The target was a PhoU domain-containing protein from Mycobacteriales, or possibly one domain of it. Its binding site was a largely helical surface bordered by loops, mixing nonpolar side chains with polar and charged ones.

Target sequence: MTGGIAFRLMPDTRGFDRIVELPDDGLRQKEVYARFGLVAYQAQVFDHALVNLLTVAGTIGQKLTTAAVDRFMADLFQKTAGALVNEVSRDIHLDVADLETCRKAVVERNRLIHRFFREHAENFMTSSGQQRMLDDLGDIADVIARADKACHHMTMTIGEPHGFTAEVVSEHLEAMMERIESSDK

Starting design, a 70-residue minibinder: SEEDEEQRKEFLDASKKYFRSDDEDDEEAVLDVIEDASPDNQEQFYIAEGMLLLAAEYYKHKFEFGGDDD

Computed backbone of the complex, before any changes:
Amino acid sequence: MTGGIAFRLMPDTRGFDRIVELPDDGLRQKEVYARFGLVAYQAQVFDHALVNLLTVAGTIGQKLTTAAVDRFMADLFQKTAGALVNEVSRDIHLDVADLETCRKAVVERNRLIHRFFREHAENFMTSSGQQRMLDDLGDIADVIARADKACHHMTMTIGEPHGFTAEVVSEHLEAMMERIESSDK
Amino acid sequence: SEEDEEQRKEFLDASKKYFRSDDEDDEEAVLDVIEDASPDNQEQFYIAEGMLLLAAEYYKHKFEFGGDDD
Repeated sequence: MTGGIAFRLMPDTRGFDRIVELPDDGLRQKEVYARFGLVAYQAQVFDHALVNLLTVAGTIGQKLTTAAVDRFMADLFQKTAGALVNEVSRDIHLDVADLETCRKAVVERNRLIHRFFREHAENFMTSSGQQRMLDDLGDIADVIARADKACHHMTMTIGEPHGFTAEVVSEHLEAMMERIESSDK
Repeated sequence: SEEDEEQRKEFLDASKKYFRSDDEDDEEAVLDVIEDASPDNQEQFYIAEGMLLLAAEYYKHKFEFGGDDD
């Protein structure tokens, strides 16, 4: 039994709690920056989920150590999210709906990184505009969270025939957390 | 078969021990257990261990990304 944090094998479909009211324009502007950072982090987690899925697909039948996993992941992290999704769609007989969910997330991830503040330049000048930005960030986060769930589903589809089941994963994560928690000060 | 179940248990026990310790000697013990298994089990255990290693790296980030459970 883990000591306080439960792992979730089925990720949430929501990215973060929505902000409904902020009484101070300065706090709302600060919250826009904070939420942008949070969604950008969530986009990186999604990139990691894609890299993980591709590493599994590319390494079936190979002897894997921690070092080999690290090398595979380093190479894949140099690719764009769009390139990663295209590779997944070629190499794996996977659920088409999951792949479409991932493609939507790539579109929104790219909009977030490259165009978000430019698209909202006038919105950032007013309190009501800043709220619309927060709502947009929440929508982007939801799309990314759904794609993270789709990657999880695809990974389990590949893994279950090889004994990579939810129970086995949970037991191993608990063992790892026992080690991590025992070293925590 | 009973033999396959015994090999799987030995593999999972070794793998969990390695995850609990992060010790290179325990990683080598996992590989030794896999190499001693039947050819069909060797392949399955290599795949399962690789996926478990990948899961561990991914889930180190995921629990910080939580939201409400629906």

All structures and outcomes were computed, and none was confirmed by experiment. Each mutant was built on and compared with the baseline, the best design up to that point.

In the p.Tyr58Arg mutant, the predicted interaction with the target was greatly weakened. The tyrosine, in the binder's third helix, had rested against target Val45, His48 and Ala49 and hydrogen-bonded to Asp148. The mutant could not be placed reliably, leaving arginine's contacts unknown.

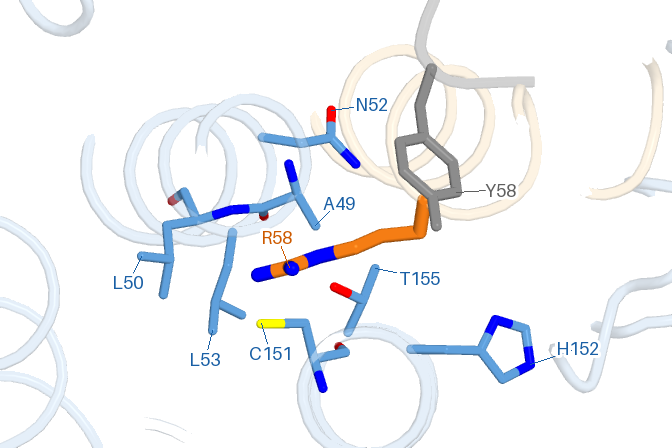
The p.Tyr58Arg mutant overlaid on the earlier pose near target Ala49, Asn52 and His152, with the old side chain gray, the new one orange and target residues blue. Throughout, dashed lines are the polar contacts of just the one model drawn; the text counts only contacts that most of the models share.

Set against the baseline, p.Arg20Tyr was predicted to bind far more weakly. In the first helix, arginine had touched target Ala175 and formed a salt bridge with Glu178. Neutral tyrosine could not replace that charge pairing, a possible cause, although no dependable pose emerged.

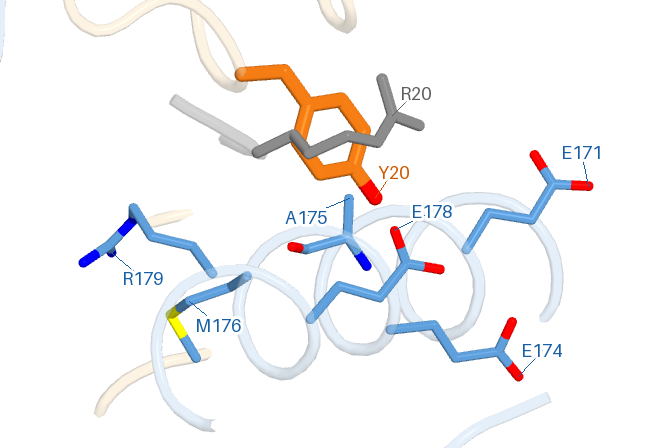
The p.Arg20Tyr mutant overlaid on the earlier pose near target Ala175, Glu178 and Arg179.

Relative to the baseline, p.Lys16Asn made the modelled interaction much weaker. One helical turn from binder Arg20, the lysine had lain along target Glu171 and His172, pairing with the glutamate. The mutant's position was uncertain, but asparagine plausibly lacked the necessary reach and charge.

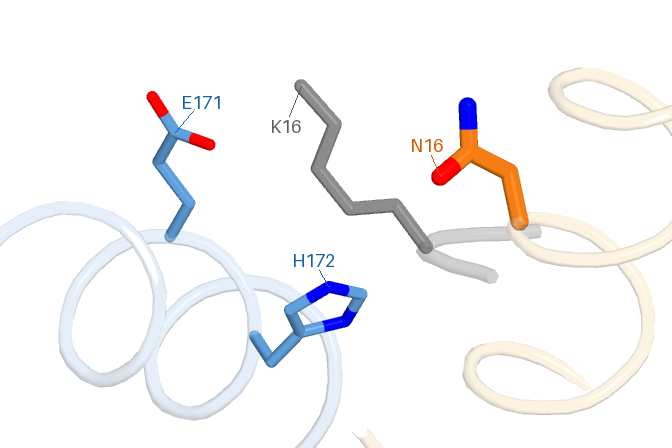
The p.Lys16Asn substitution beside target Glu171 and His172.

Predicted binding after p.Glu35Lys remained comparable, and the baseline stood. This charge reversal in the second helix removed a salt bridge to target Lys63, and the new lysine found no lasting partner. That bridge therefore seemed dispensable.

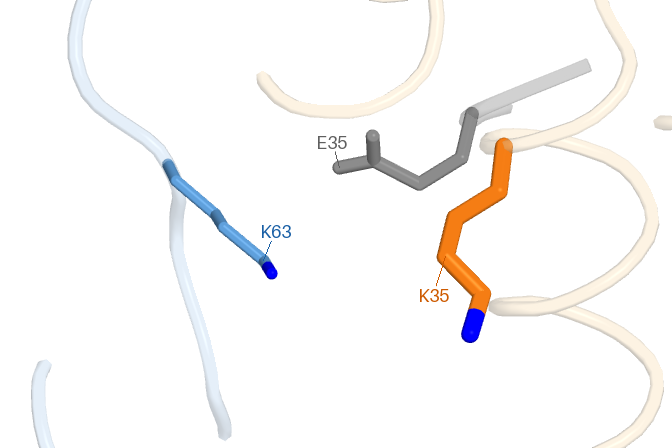
The p.Glu35Lys substitution beside target Lys63.

The binder with p.Met51Phe/p.Asp68Lys was predicted to underperform the baseline. In the third helix, phenylalanine kept methionine's contacts with target Val56, Gly159 and Phe164 and added Ile60 and Ile158, but binder Gln44 lost its packing against target His162. Loop position 68 went from grazing target Asp17 to having no stable contact. Neither substitution could be blamed individually.

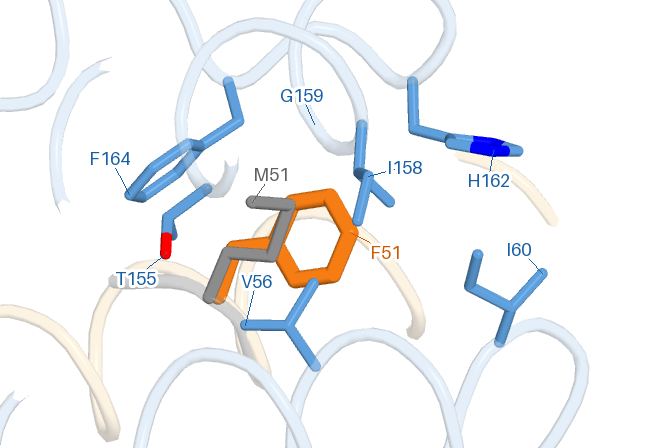
The p.Met51Phe substitution among target Val56, Ile60, Ile158 and Phe164.

The effect of p.Gln44Gly/p.Ala56Leu was a steep fall in predicted affinity. Both positions lay in the third helix, where glutamine had hydrogen-bonded to target His162 and alanine had touched Met176. Glycine may have loosened the helix, or leucine may have fitted poorly; no trustworthy pose was available to clarify this.

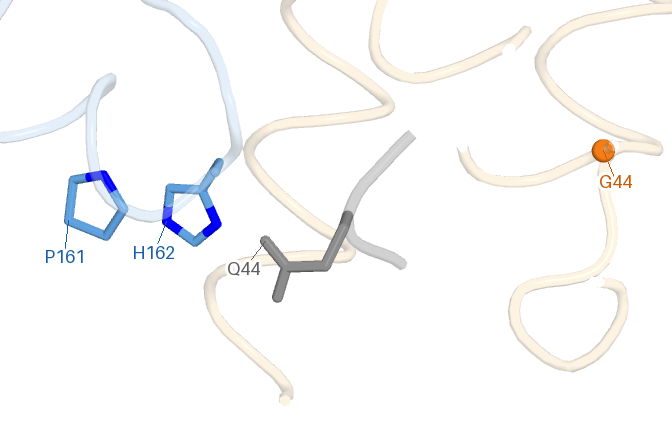
The p.Gln44Gly substitution overlaid on the earlier pose near target Pro161 and His162.

In the p.Glu64Ile mutant, the computed interaction was strengthened, and this became the baseline. Late in the third helix, glutamate had made no persistent contact. Isoleucine packed against target Tyr41, as did binder His61, suggesting that a nonpolar neighbor suited this aromatic ring.

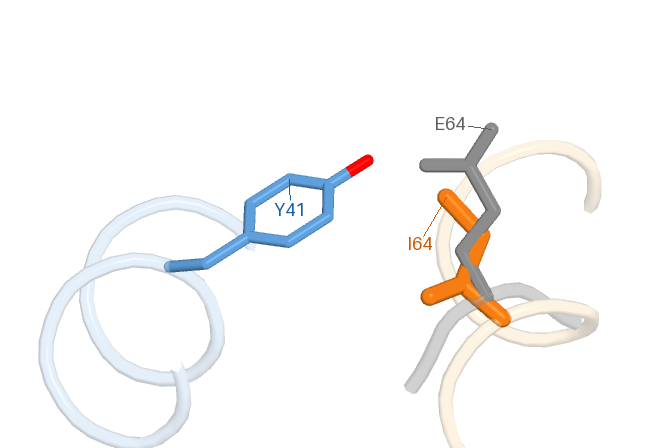
The p.Glu64Ile substitution beside target Tyr41.

Compared with that baseline, p.Asp69Ile was expected to bind much less tightly. The aspartate, in the binder's tail, had no regular partner on the target, and the mutant gave no reliable pose. The contacts did not explain the loss.

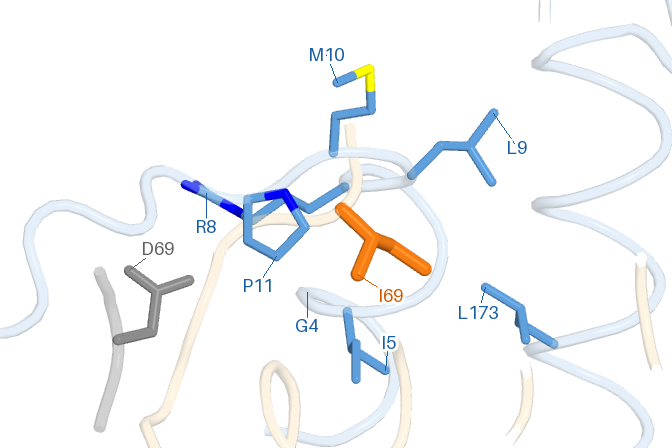
The p.Asp69Ile mutant overlaid on the earlier pose near target Ile5, Arg8 and Leu9.

Relative to the baseline, p.Gln44Asp/p.Ala56Ile made the predicted interaction stronger, and both substitutions were kept. Glutamine had by then merely rested on target His162, whereas aspartate also hydrogen-bonded to it. Alanine had only brushed target Met176, whereas isoleucine packed against His172, Leu173 and Met176. Either could have supplied the gain, which suggested that bulk at position 56 was not by itself the earlier leucine mutant's problem.

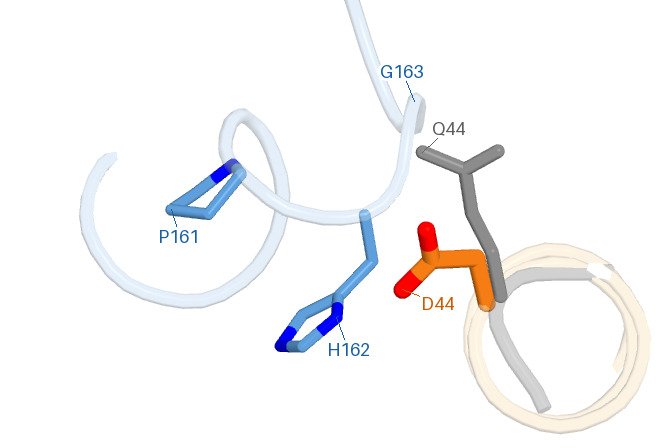
The p.Gln44Asp substitution beside target Pro161, His162 and Gly163.

Modelled binding after p.Gly50Tyr/p.Leu52His deteriorated sharply. Midway along the third helix, tyrosine reached target Thr55 and Val69, where glycine had only skimmed Leu64. Histidine retained leucine's contacts with target Phe164, Val168 and His172, hydrogen-bonding to the last, but lost Val169. Binder Tyr18 and Glu27 also lost their hydrogen bonds to target Thr66. Crowding, polarity in a nonpolar patch, or both may have been responsible.

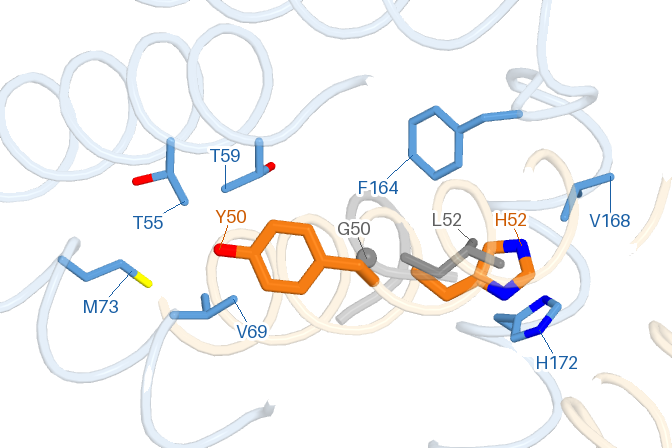
The p.Gly50Tyr/p.Leu52His substitutions near target Thr55, Val69, Phe164 and His172.

The binder with p.Tyr58Arg, made on the updated baseline, fell short of it in predicted binding. Arginine exchanged tyrosine's hydrogen bond to target Asp148 for a salt bridge and still touched His48 and Ala49, but no longer Val45. Charge pairing apparently did not make up for the ring's packing.

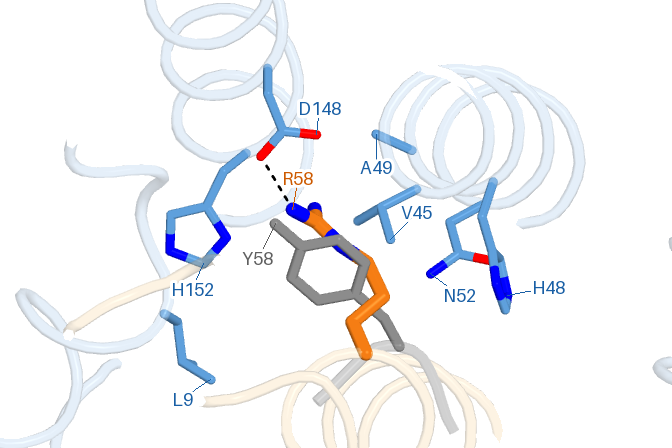
The p.Tyr58Arg substitution among target Val45, His48, Ala49 and Asp148.

Introducing p.Leu53Asp lowered predicted affinity substantially. This third-helix leucine had packed against target Thr65 and Val69, whereas aspartate held no contact. The binder shifted, losing its hydrogen bonds to target Thr66 and its salt bridge to Lys63. A short, charged side chain seemed ill suited to covering the valine.

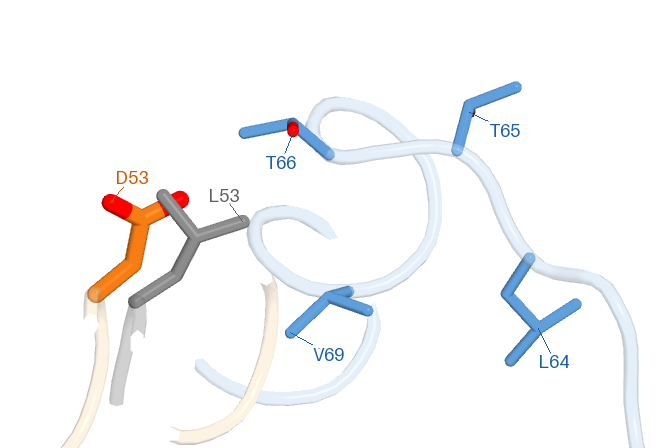
The p.Leu53Asp substitution near target Thr65, Thr66 and Val69.

In the p.Asp22Gly/p.Tyr58Arg mutant, the modelled interaction was weakened. Glycine, in the loop after the first helix, scarcely reached target Arg179, against which aspartate had rested. Arginine again paired with target Asp148 and touched Ala49, now also Asn52, but lost Val45 and His48. Since p.Tyr58Arg alone had caused a decline, glycine's share was unclear.

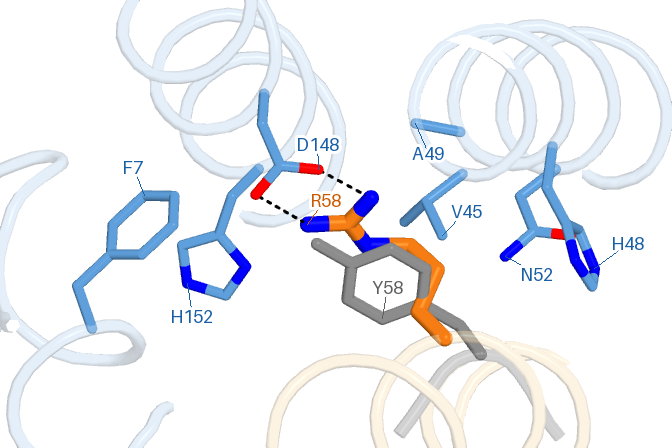
The p.Tyr58Arg substitution near target Ala49, Asn52 and Asp148.

Against the baseline, p.Glu27Phe was predicted to bind more weakly. The second-helix glutamate had hydrogen-bonded to both backbone and side chain of target Thr66. Phenylalanine could do neither and found no replacement contact, while binder Tyr18 also let go of that threonine. A hydrogen-bond acceptor appeared useful here.

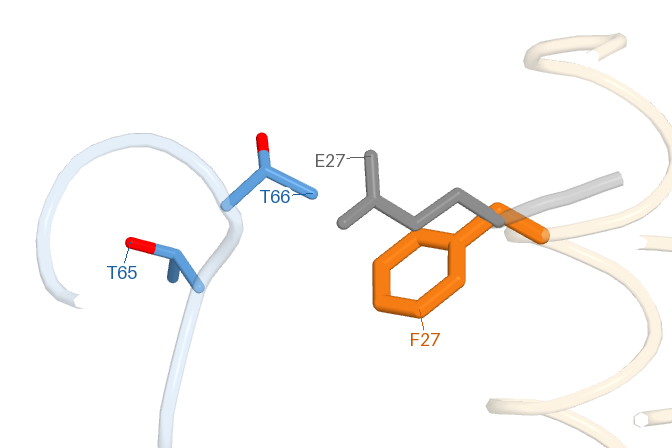
The p.Glu27Phe substitution beside target Thr65 and Thr66.

Relative to the baseline, p.Met51Glu made the computed interaction far weaker. Glutamate still touched target Val56 and Phe164 but lost methionine's contacts with Thr155 and Gly159. Placing a carboxylate among these uncharged residues probably cost hydration without offering a compensating partner.

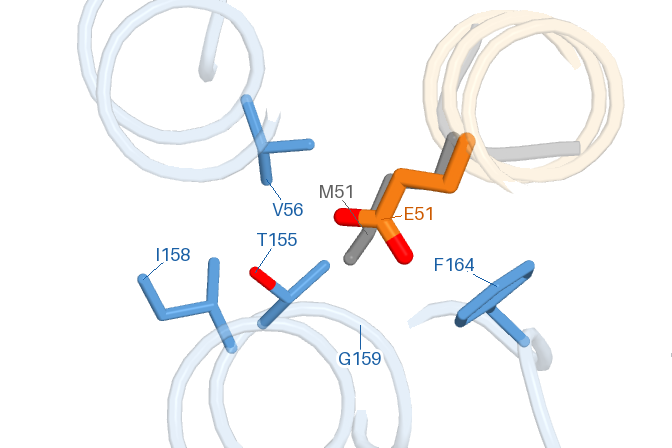
The p.Met51Glu substitution among target Val56, Thr155, Gly159 and Phe164.

Predicted binding after p.Phe65Trp improved, and the mutant became the baseline. At the end of the third helix, phenylalanine had no consistent contact in the preceding design. Tryptophan packed against target Tyr41, Gln42, Val45, Ala145 and Asp148, with a backbone hydrogen bond linking it to Tyr41. The larger ring system seemed to bridge a surface that phenylalanine had left uncovered.

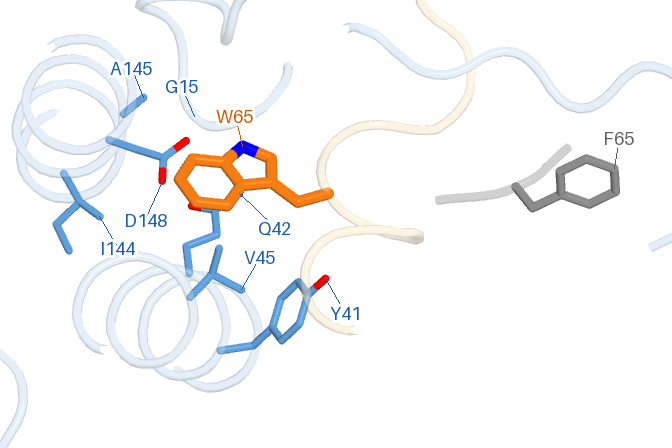
The p.Phe65Trp substitution near target Tyr41, Gln42, Val45 and Ala145, with the old binder overlaid on the new pose.

The binder with p.Phe19Tyr/p.Tyr58Glu was predicted to trail the baseline by a wide margin. In the first helix, Tyr19 preserved phenylalanine's contacts with target His172 and Arg179. Glu58 kept target Ala49 and gained a hydrogen bond to Asn52, but lost Val45 and His48 and brought negative charge close to Asp148. Position 58 was thus the likelier cause, though the substitutions were not tested separately.

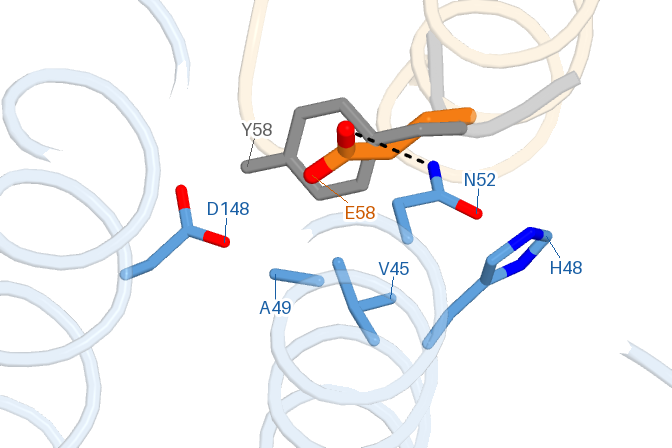
The p.Tyr58Glu substitution among target Val45, His48, Asn52 and Asp148.

The consequence of p.Leu54Lys was a large drop in predicted affinity. This third-helix leucine had packed against target Asn52, Thr55, Val69 and Met73. Lysine kept the latter pair and formed a salt bridge with target Asp70, but the binder moved and lost its hydrogen bonds to Thr66. The new ion pair apparently could not repay the disturbed fit.

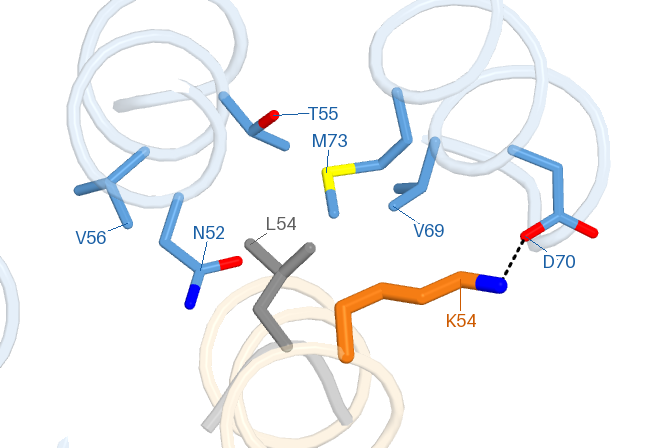
The p.Leu54Lys substitution among target Thr55, Val69, Asp70 and Met73.

The best design overall carried p.Gln44Asp/p.Ala56Ile/p.Glu64Ile/p.Phe65Trp. It had a confidently modelled interface and was predicted to bind far better than the starting design, although Ile64 no longer showed a steady target contact.

Final sequence: SEEDEEQRKEFLDASKKYFRSDDEDDEEAVLDVIEDASPDNQEDFYIAEGMLLLAIEYYKHKFIWGGDDD

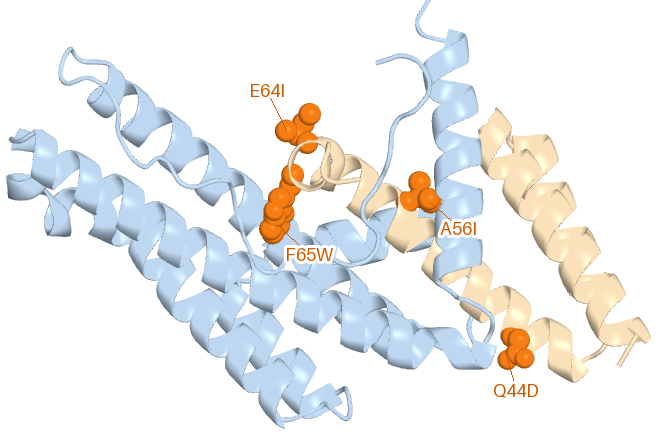
The final complex, with the target pale blue, the binder pale orange and side chains differing from the start as orange spheres.

The predictions favored a largely nonpolar face on the binder's third helix: methionine at 51 against target Val56 and Phe164, and leucines at 52 to 54 covering Val168, Val69 and Met73. They favored aromatics farther along, with tyrosine at 58 reaching target Val45 and Asp148 and tryptophan at 65 spanning Tyr41 to Ala145. Isoleucine at 64 helped when introduced, as did aspartate at 44 and isoleucine at 56 together.

Around this core, the models preferred long, positive side chains at binder positions 16 and 20, facing target Glu171 and Glu178, an acceptor at 27 for Thr66, and the original aspartate at 69. They disfavored charged residues at 51, 53, 54 and 58, even where a new salt bridge formed, and changes that loosened the binder's hold on target Thr66.